# A nanobody against a LuxR-type helix-turn-helix domain

Our starting design was a 125-residue nanobody that sat on its target mainly through CDR2, with CDR3 resting alongside. The target was an HTH LuxR-type domain-containing protein from Actinomycetota, possibly just one domain of it.

Target sequence: MLERGVPHPTSSQRQQEIRKAFDALTPRQREICALISEGLINEEIANQLTVEPASVKRAVTRILATLGLRNRTQIAIGWFKAGM

Starting nanobody: QVQLQESGGGLVQPGGSLRLSCAASGLTDSIKAMGWFRQAPGKEREFVAMIRIVFDIADYADSVKGRFTISRDNGKNTVYLQMDSLKPEDTAVYYCAAGFEPSPYNRDEDKYDSWGQGTQVTVSS

Folding the sequences together gives this model.
């Protein structure tokens, strides 16, 4: 069950395709995606990354534009489906 | 360069179902969204449904929501439009479209860069 983590993907090919979409992000942007997926709000993310909350807000806007996603909930869903 | 080929159109009675397919070929790695539009005689072409590649986030026109389902074949650039509970008002030529810009809610036809030739769907009473 926990070979590559929880949750278990429904398709290895689809999981890899979603991962490729996240690879278009910078390492910092991917780090922000992970924190969003853990349920952190922008202030908590900013504290953890030692940046201003406004910088996190701008980064989330850029992440959404790069991925073509509507809101941070979709970031979290996509991150989960990528098996990250 | 992307080519799109629709199939699955035809004649069906009201209340019936059809499944449209759209296969993309060529430089398909650049596709970020695929969608369906339709044009009835004497009307402007209108948005029906779209799906964001690879996240499979879908959007639907209000007139088809709950009756039509867009889906994608994993690992391939073929999208389907399952059309259930068909009405005479659904009669139109259905066009497949592919867009290269990421957008989850791209209802404007100007956001789509490649188009198929269309397939006729006729729902006759």
């Amino acid at each position: 069950m926990l070979e590559r983590g929880v949750p278990h993907p429904t398709s290895s090919q689809r999981q890899q395709e979603i991962r490729k979409a996240f690879d278009a992000l910078t390492p910092r942007q991917r780090e922000i995606c992970a924190l969003i997926s853990e349920g952190l709000i922008n202030e908590e993310i900013a504290n953890q990354l030692t940046v201003e909350p406004a910088s996190v807000k701008r980064a989330v806007t850029r992440i959404l534009a790069t991925l073509g996603l509507r809101n941070r909930t979709q970031i979290a869903i996509g991150w989960f489906k990528a098996g990250m | 360069q992307v080519q799109l080929q629709e199939s699955g159109g035809g004649l069906v009675q009201p209340g019936g179902s059809l499944r449209l397919s759209c296969a993309a070929s060529g430089l398909t790695d650049s596709i970020k969204a695929m969608g369906w539009f339709r044009q009835a005689p004497g009307k402007e072409r209108e948005f029906v449904a779209m799906i964001r590649i690879v996240f499979d986030i879908a959007d639907y026109a209000d007139s088809v929501k709950g009756r039509f389902t867009i889906s994608r074949d994993n690992g391939k650039n073929t999208v389907y439009l399952q059309m259930d509970s068909l009405k005479p008002e659904d009669t139109a030529v259905y066009y497949c479209a592919a867009g290269f810009e990421p957008s989850p809610y791209n209802r404007d036809e100007d956001k789509y860069d490649s188009w198929g030739q269309g397939t006729q769907v006729t729902v006759s009473s």

Numbering runs sequentially along each chain, without an antibody scheme. All structures here were computed, and every effect on binding reflects a model's judgment of the interface, not a measurement.

In CDR2, Val54, Phe55 and Ile57 lay against the target's helices, Arg52 hydrogen-bonded to the backbone of its Leu67, and Asp56 formed a salt bridge with its Arg14. In CDR3, Pro102 touched the target's Thr66, while Pro104 and Tyr105 met its loop from Gly68 to Arg70. We'll compare each variant with the best design up to that point, the baseline.

## CDR2 and the helical face

We begin with Ile57Phe, at a CDR2 residue that rested on the target's Gln74. Predicted affinity was higher, and this became the baseline. The ring reached the target's Leu69 and Ile77 as well, plausibly burying more nonpolar surface. The nanobody's Arg52 also moved its hydrogen bond to the target's Gly68 backbone, and Pro104 shifted from the target's Arg70 to Ala65.

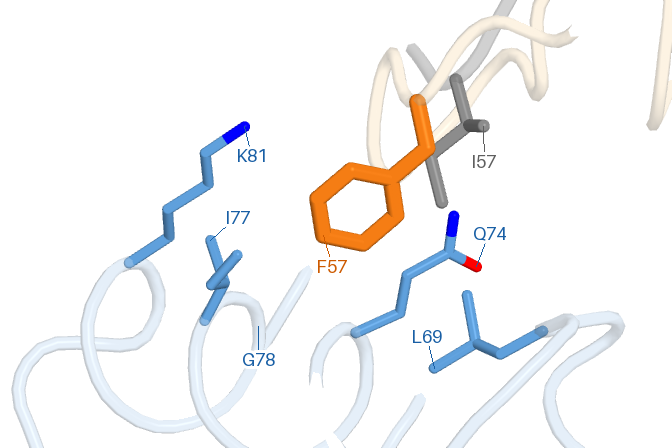
Ile57Phe, with the old side chain gray, the new one orange, and target residues including Leu69, Gln74 and Ile77 blue. Dashes in these pictures mark polar contacts in a single prediction; the text counts only contacts that most of the models share.

The next variant combined Arg52Lys, Phe55Leu and Arg107Leu. Arg52 had held the target's Gly68 and Leu69, and CDR3's Arg107 lay near the like-charged target Arg70. Phe55 nestled among the target's Ile18, Ala21, Phe22, Leu67, Leu69 and Gly78, its backbone bonded to Lys81. The modelled interface deteriorated sharply. No reliable pose emerged, and this variant alone could not show which replacement was responsible.

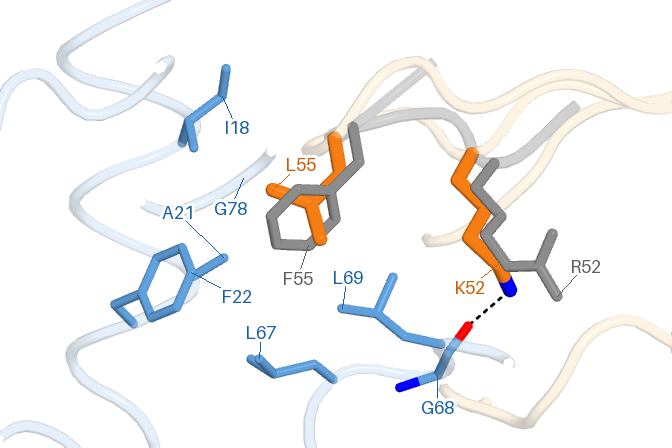
Phe55Leu and Arg52Lys beside target residues including Ile18, Phe22, Gly68 and Leu69.

Then came Asp56Asn, Asp59Ala and Arg107Tyr. The two CDR2 aspartates formed salt bridges with the target's Arg14 and Arg70, respectively, and Arg107 sat close to that same Arg70. Predicted affinity was far lower, and the model could not place the nanobody with confidence. Losing both ion pairs was a plausible cause, though neither was tested separately.

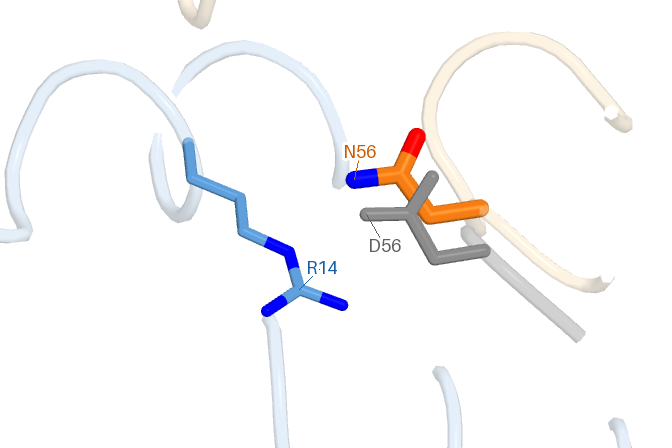
Asp56Asn beside the target's Arg14.

Phe55Ile changed only the ring lodged among the target's Ile18, Phe22, Leu67 and Leu69. Here the modelled interface deteriorated severely, leaving no dependable pose. Isoleucine is hydrophobic too, but its short, branched shape probably could not fill the same space.

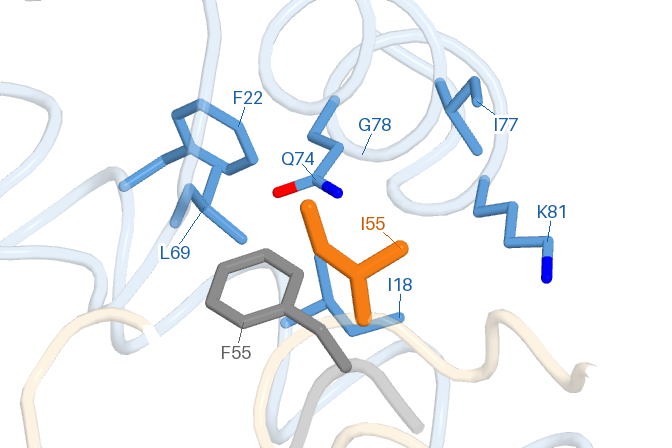
Phe55Ile with target residues including Ile18, Phe22 and Leu69.

What about Phe55Leu on its own, in that same pocket? Predicted affinity was again much lower, with the placement uncertain. Moving the branch outward did not help, which suggested a need for the ring's size or flatness. This replacement alone could also have accounted for the earlier result with Arg52Lys and Arg107Leu.

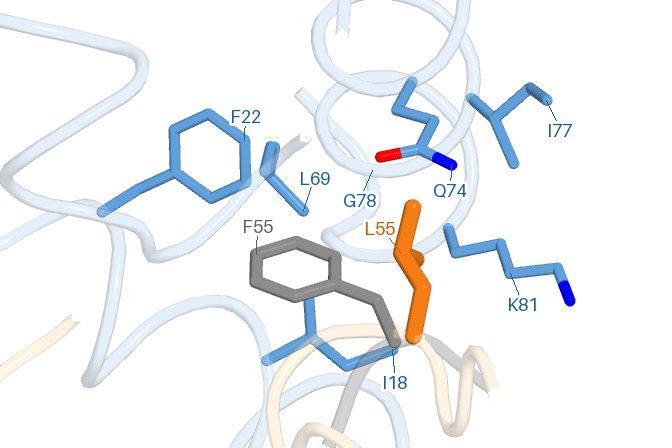
Phe55Leu with target residues including Ile18, Phe22 and Leu69.

Phe55Glu exchanged the ring and its nonpolar contacts for an acid. The modelled interface deteriorated drastically, and no convincing arrangement was found. Beyond the loss of the ring, burying a charge among hydrophobic residues would presumably be costly.

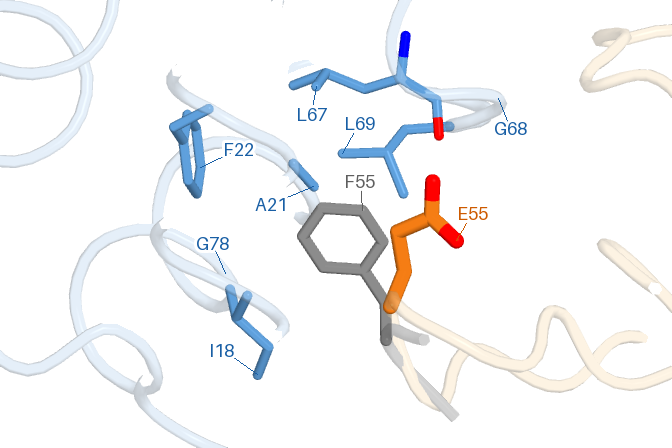
Phe55Glu, laid onto the earlier design's pose, with target residues including Ile18, Phe22 and Leu67.

## CDR3 and the target's loop

Phe57Trp came together with two CDR3 replacements, Ser103Asp and Pro104Val. Phe57 had lain on the target's Leu69, Gln74 and Ile77, Ser103 grazed its Gly68, and Pro104 touched its Ala65. Predicted affinity was far lower, without a trustworthy pose. The bulkier ring, the added charge or a looser loop could each have contributed.

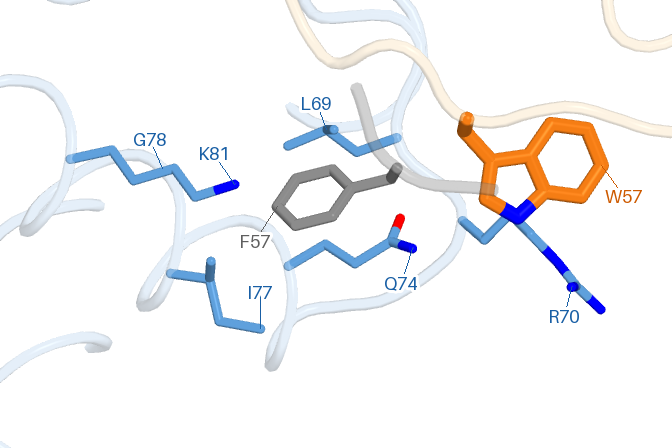
Phe57Trp with target residues including Leu69, Gln74 and Ile77.

Pro104Arg put a long, flexible side chain where proline had met the target's Ala65. The modelled interface improved, giving us a new baseline. Arginine lay against the target's Leu64 and hydrogen-bonded to the backbone of Arg70, so its reach and polar tip probably both helped.

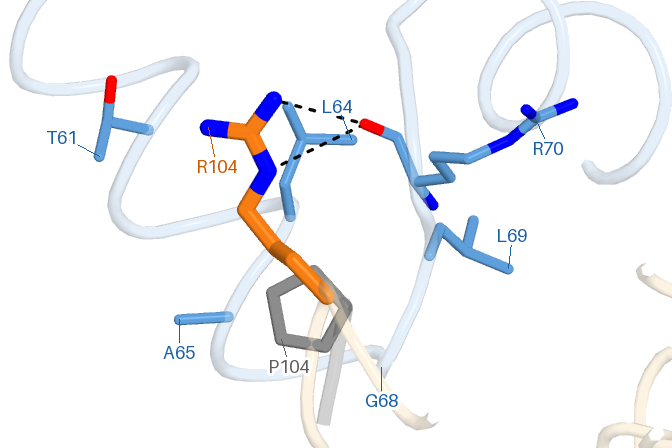
Pro104Arg with target residues including Leu64, Ala65 and Arg70.

Next, Arg104Pro was combined with Asn106Tyr and Arg107Glu. Arg104 had the Leu64 and Arg70 contacts we just saw, while the other two residues had no lasting contact with the target. Predicted affinity was higher, and all three replacements were carried forward. Pro104 returned to the target's Ala65, Tyr106 brushed Gly68, and Glu107 found no steady partner. Such sparse contacts did not explain the gain, although less positive charge near the target's Arg70 may have helped.

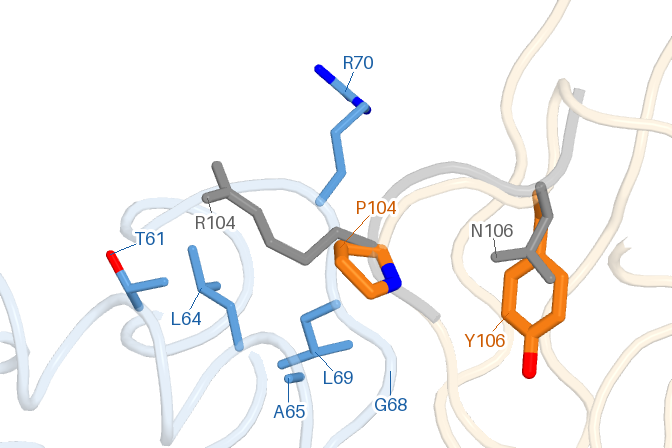
Arg104Pro and Asn106Tyr with target residues including Leu64, Ala65, Gly68 and Arg70.

## Around the target's Gly68

Arg52Ile replaced the CDR2 residue that hydrogen-bonded to the target's Gly68 backbone while sitting near the positive Arg70. Predicted affinity was lower. Isoleucine only skimmed Gly68 and Leu69, so the lost bond apparently mattered more than any relief from charge repulsion.

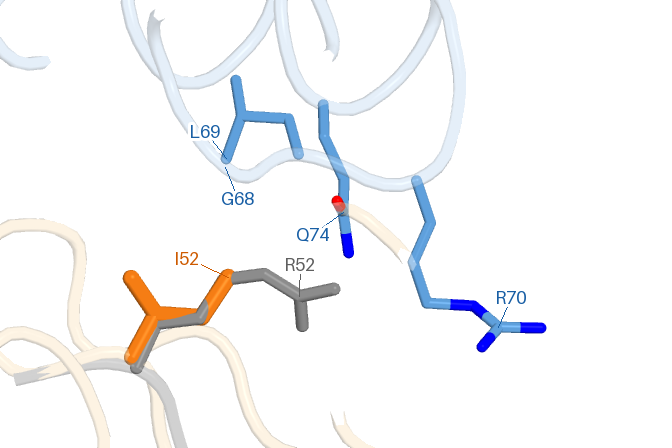
Arg52Ile with the target's Gly68, Leu69, Arg70 and Gln74.

Arg52Trp, Phe55Asp and Phe57Tyr together altered the Gly68 bond, the pocket-filling ring and the contact with the target's Leu69, Gln74 and Ile77. The modelled interface deteriorated greatly, and the nanobody took a different pose. All three new residues gathered on the target's Arg14, with Trp52 also touching Ile18, and Asp55 forming a salt bridge to Arg14 and a hydrogen bond to Ser11. These contacts seemed a poor substitute for the hydrophobic pocket.

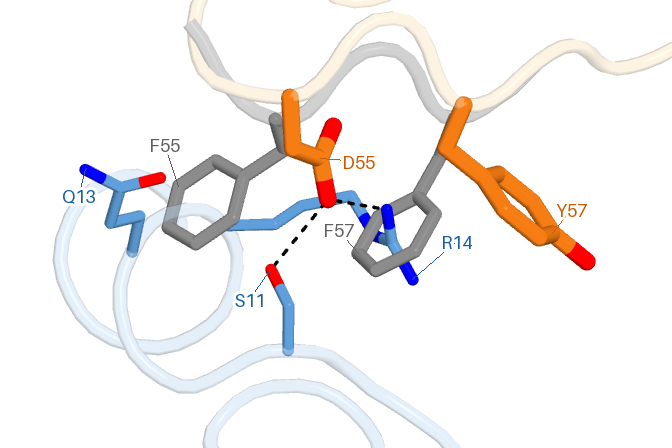
Phe55Asp and Phe57Tyr with the target's Ser11, Gln13 and Arg14, the old binder laid onto the new pose.

In CDR3, Tyr106His changed a ring that made only glancing contact with the target's Gly68. The modelled interface deteriorated. Histidine kept no steady contact, hinting that even tyrosine's light touch was useful.

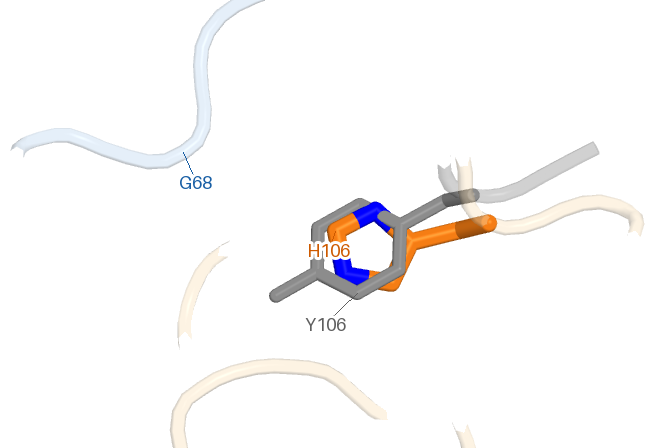
Tyr106His beside the target's Gly68.

Pro104Leu revisited the proline resting on the target's Ala65. Predicted affinity came out lower, although leucine touched both Leu64 and Ala65. Perhaps it gave up proline's rigidity without supplying the hydrogen bond that arginine had offered.

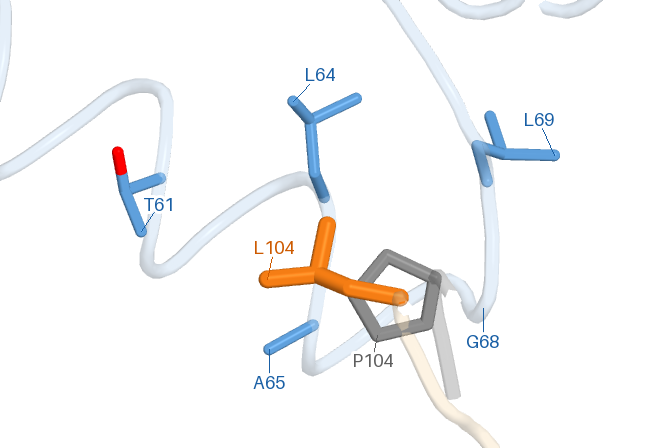
Pro104Leu with target residues including Leu64 and Ala65.

## The flanks of Phe55

Val54Asp altered the CDR2 residue lying against the target's Glu17 and Ile18. The modelled interface deteriorated. Aspartate touched Ala21 instead, and other contacts shifted: the nanobody's framework Arg72 gained a salt bridge with the target's Glu17, but Asp59 and Pro104 lost their packing. An acid probably suited neither the negative Glu17 nor the nonpolar Ile18.

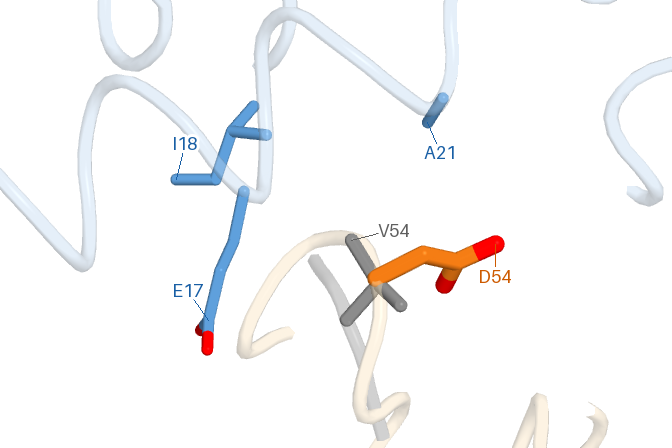
Val54Asp with the target's Glu17, Ile18 and Ala21.

Phe57Ile restored the original residue where the ring had covered the target's Leu69, Gln74 and Ile77. Predicted affinity was higher, and this variant became the baseline. Isoleucine kept Gln74 and Ile77, the nanobody's Arg52 and Asp59 both gained hydrogen bonds to Gln74, and Tyr106 settled onto the target's Gly68. The smaller side chain may have made room for those bonds. Since phenylalanine had been favored earlier, the preference apparently depended on the CDR3 sequence.

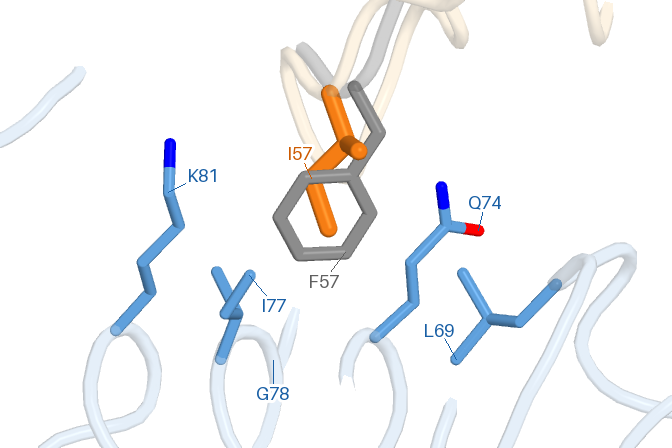
Phe57Ile with target residues including Leu69, Gln74 and Ile77.

Arg52Ile was then tried on this baseline, where arginine lay against the target's Leu69 and bonded to both Gly68 and Gln74. Predicted affinity was far lower. Isoleucine retained only Leu69, and the nanobody's Val54 lost the target's Ile18. The penalty was larger than before, plausibly because arginine had more bonds to lose.

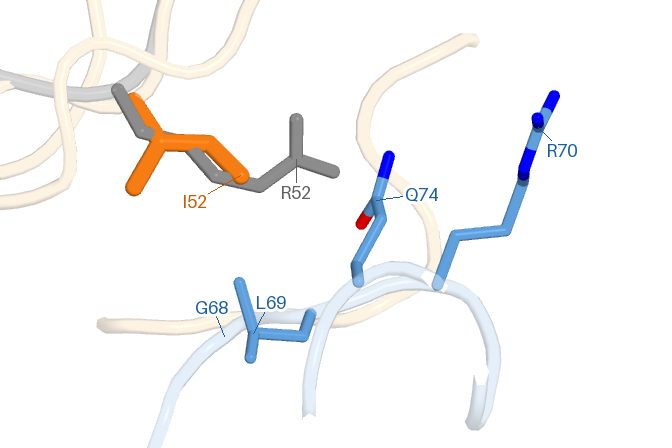
Arg52Ile with the target's Gly68, Leu69, Arg70 and Gln74.

Another variant joined Arg52Ile to Val54Leu and Glu107Met. Arg52 held those same bonds, Val54 met the target's Glu17 and Ile18, and Glu107 had no steady partner. The modelled interface deteriorated, though less than with Arg52Ile alone. Ile52 made only faint contacts, Leu54 kept valine's partners, and Met107 reached the target's Arg70, while Phe55 lost its Ala21. Either added replacement might have softened the loss.

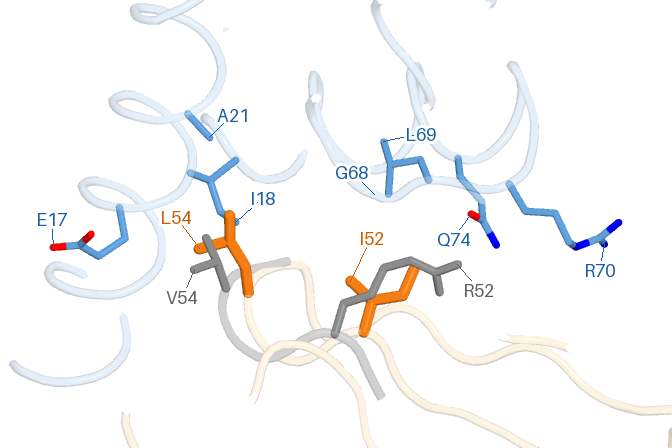
Val54Leu and Arg52Ile with target residues including Glu17, Ile18, Gly68 and Gln74.

## What this target wants

The best design was the Phe57Ile variant. Its modelled interface was confident and greatly improved over the start, yet with positions 57 and 104 restored, it differed only by Asn106Tyr and Arg107Glu.

Final nanobody: QVQLQESGGGLVQPGGSLRLSCAASGLTDSIKAMGWFRQAPGKEREFVAMIRIVFDIADYADSVKGRFTISRDNGKNTVYLQMDSLKPEDTAVYYCAAGFEPSPYYEDEDKYDSWGQGTQVTVSS

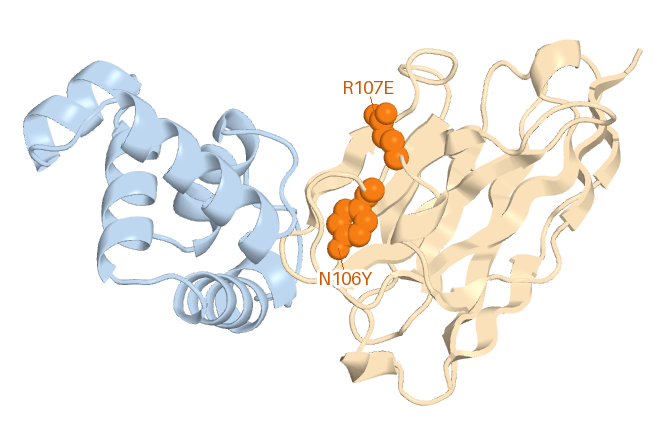
The whole final complex, with the target pale blue, the nanobody pale orange, and side chains that differ from the start as orange spheres.

The predictions favored an interface carried by CDR2. They called for phenylalanine at 55, filling the pocket around the target's Ile18, Phe22, Leu67 and Leu69, and arginine at 52, bonding to its Gly68 backbone and Gln74. They preferred valine to aspartate at 54 and, with the final CDR3, a compact isoleucine at 57. Keeping Asp56 and Asp59 looked prudent, with Asp59 engaging the target's Arg70 and Gln74, though the two were only changed together.

In CDR3, the predictions favored proline or arginine at 104, depending on context, and tyrosine at 106 against the target's Gly68, accompanied by a glutamate at 107 whose own contribution was never isolated. They argued against leucine at 104, histidine at 106, an acid at 54 and isoleucine at 52, and most consistently against trading the ring at 55 for an aliphatic or acidic side chain.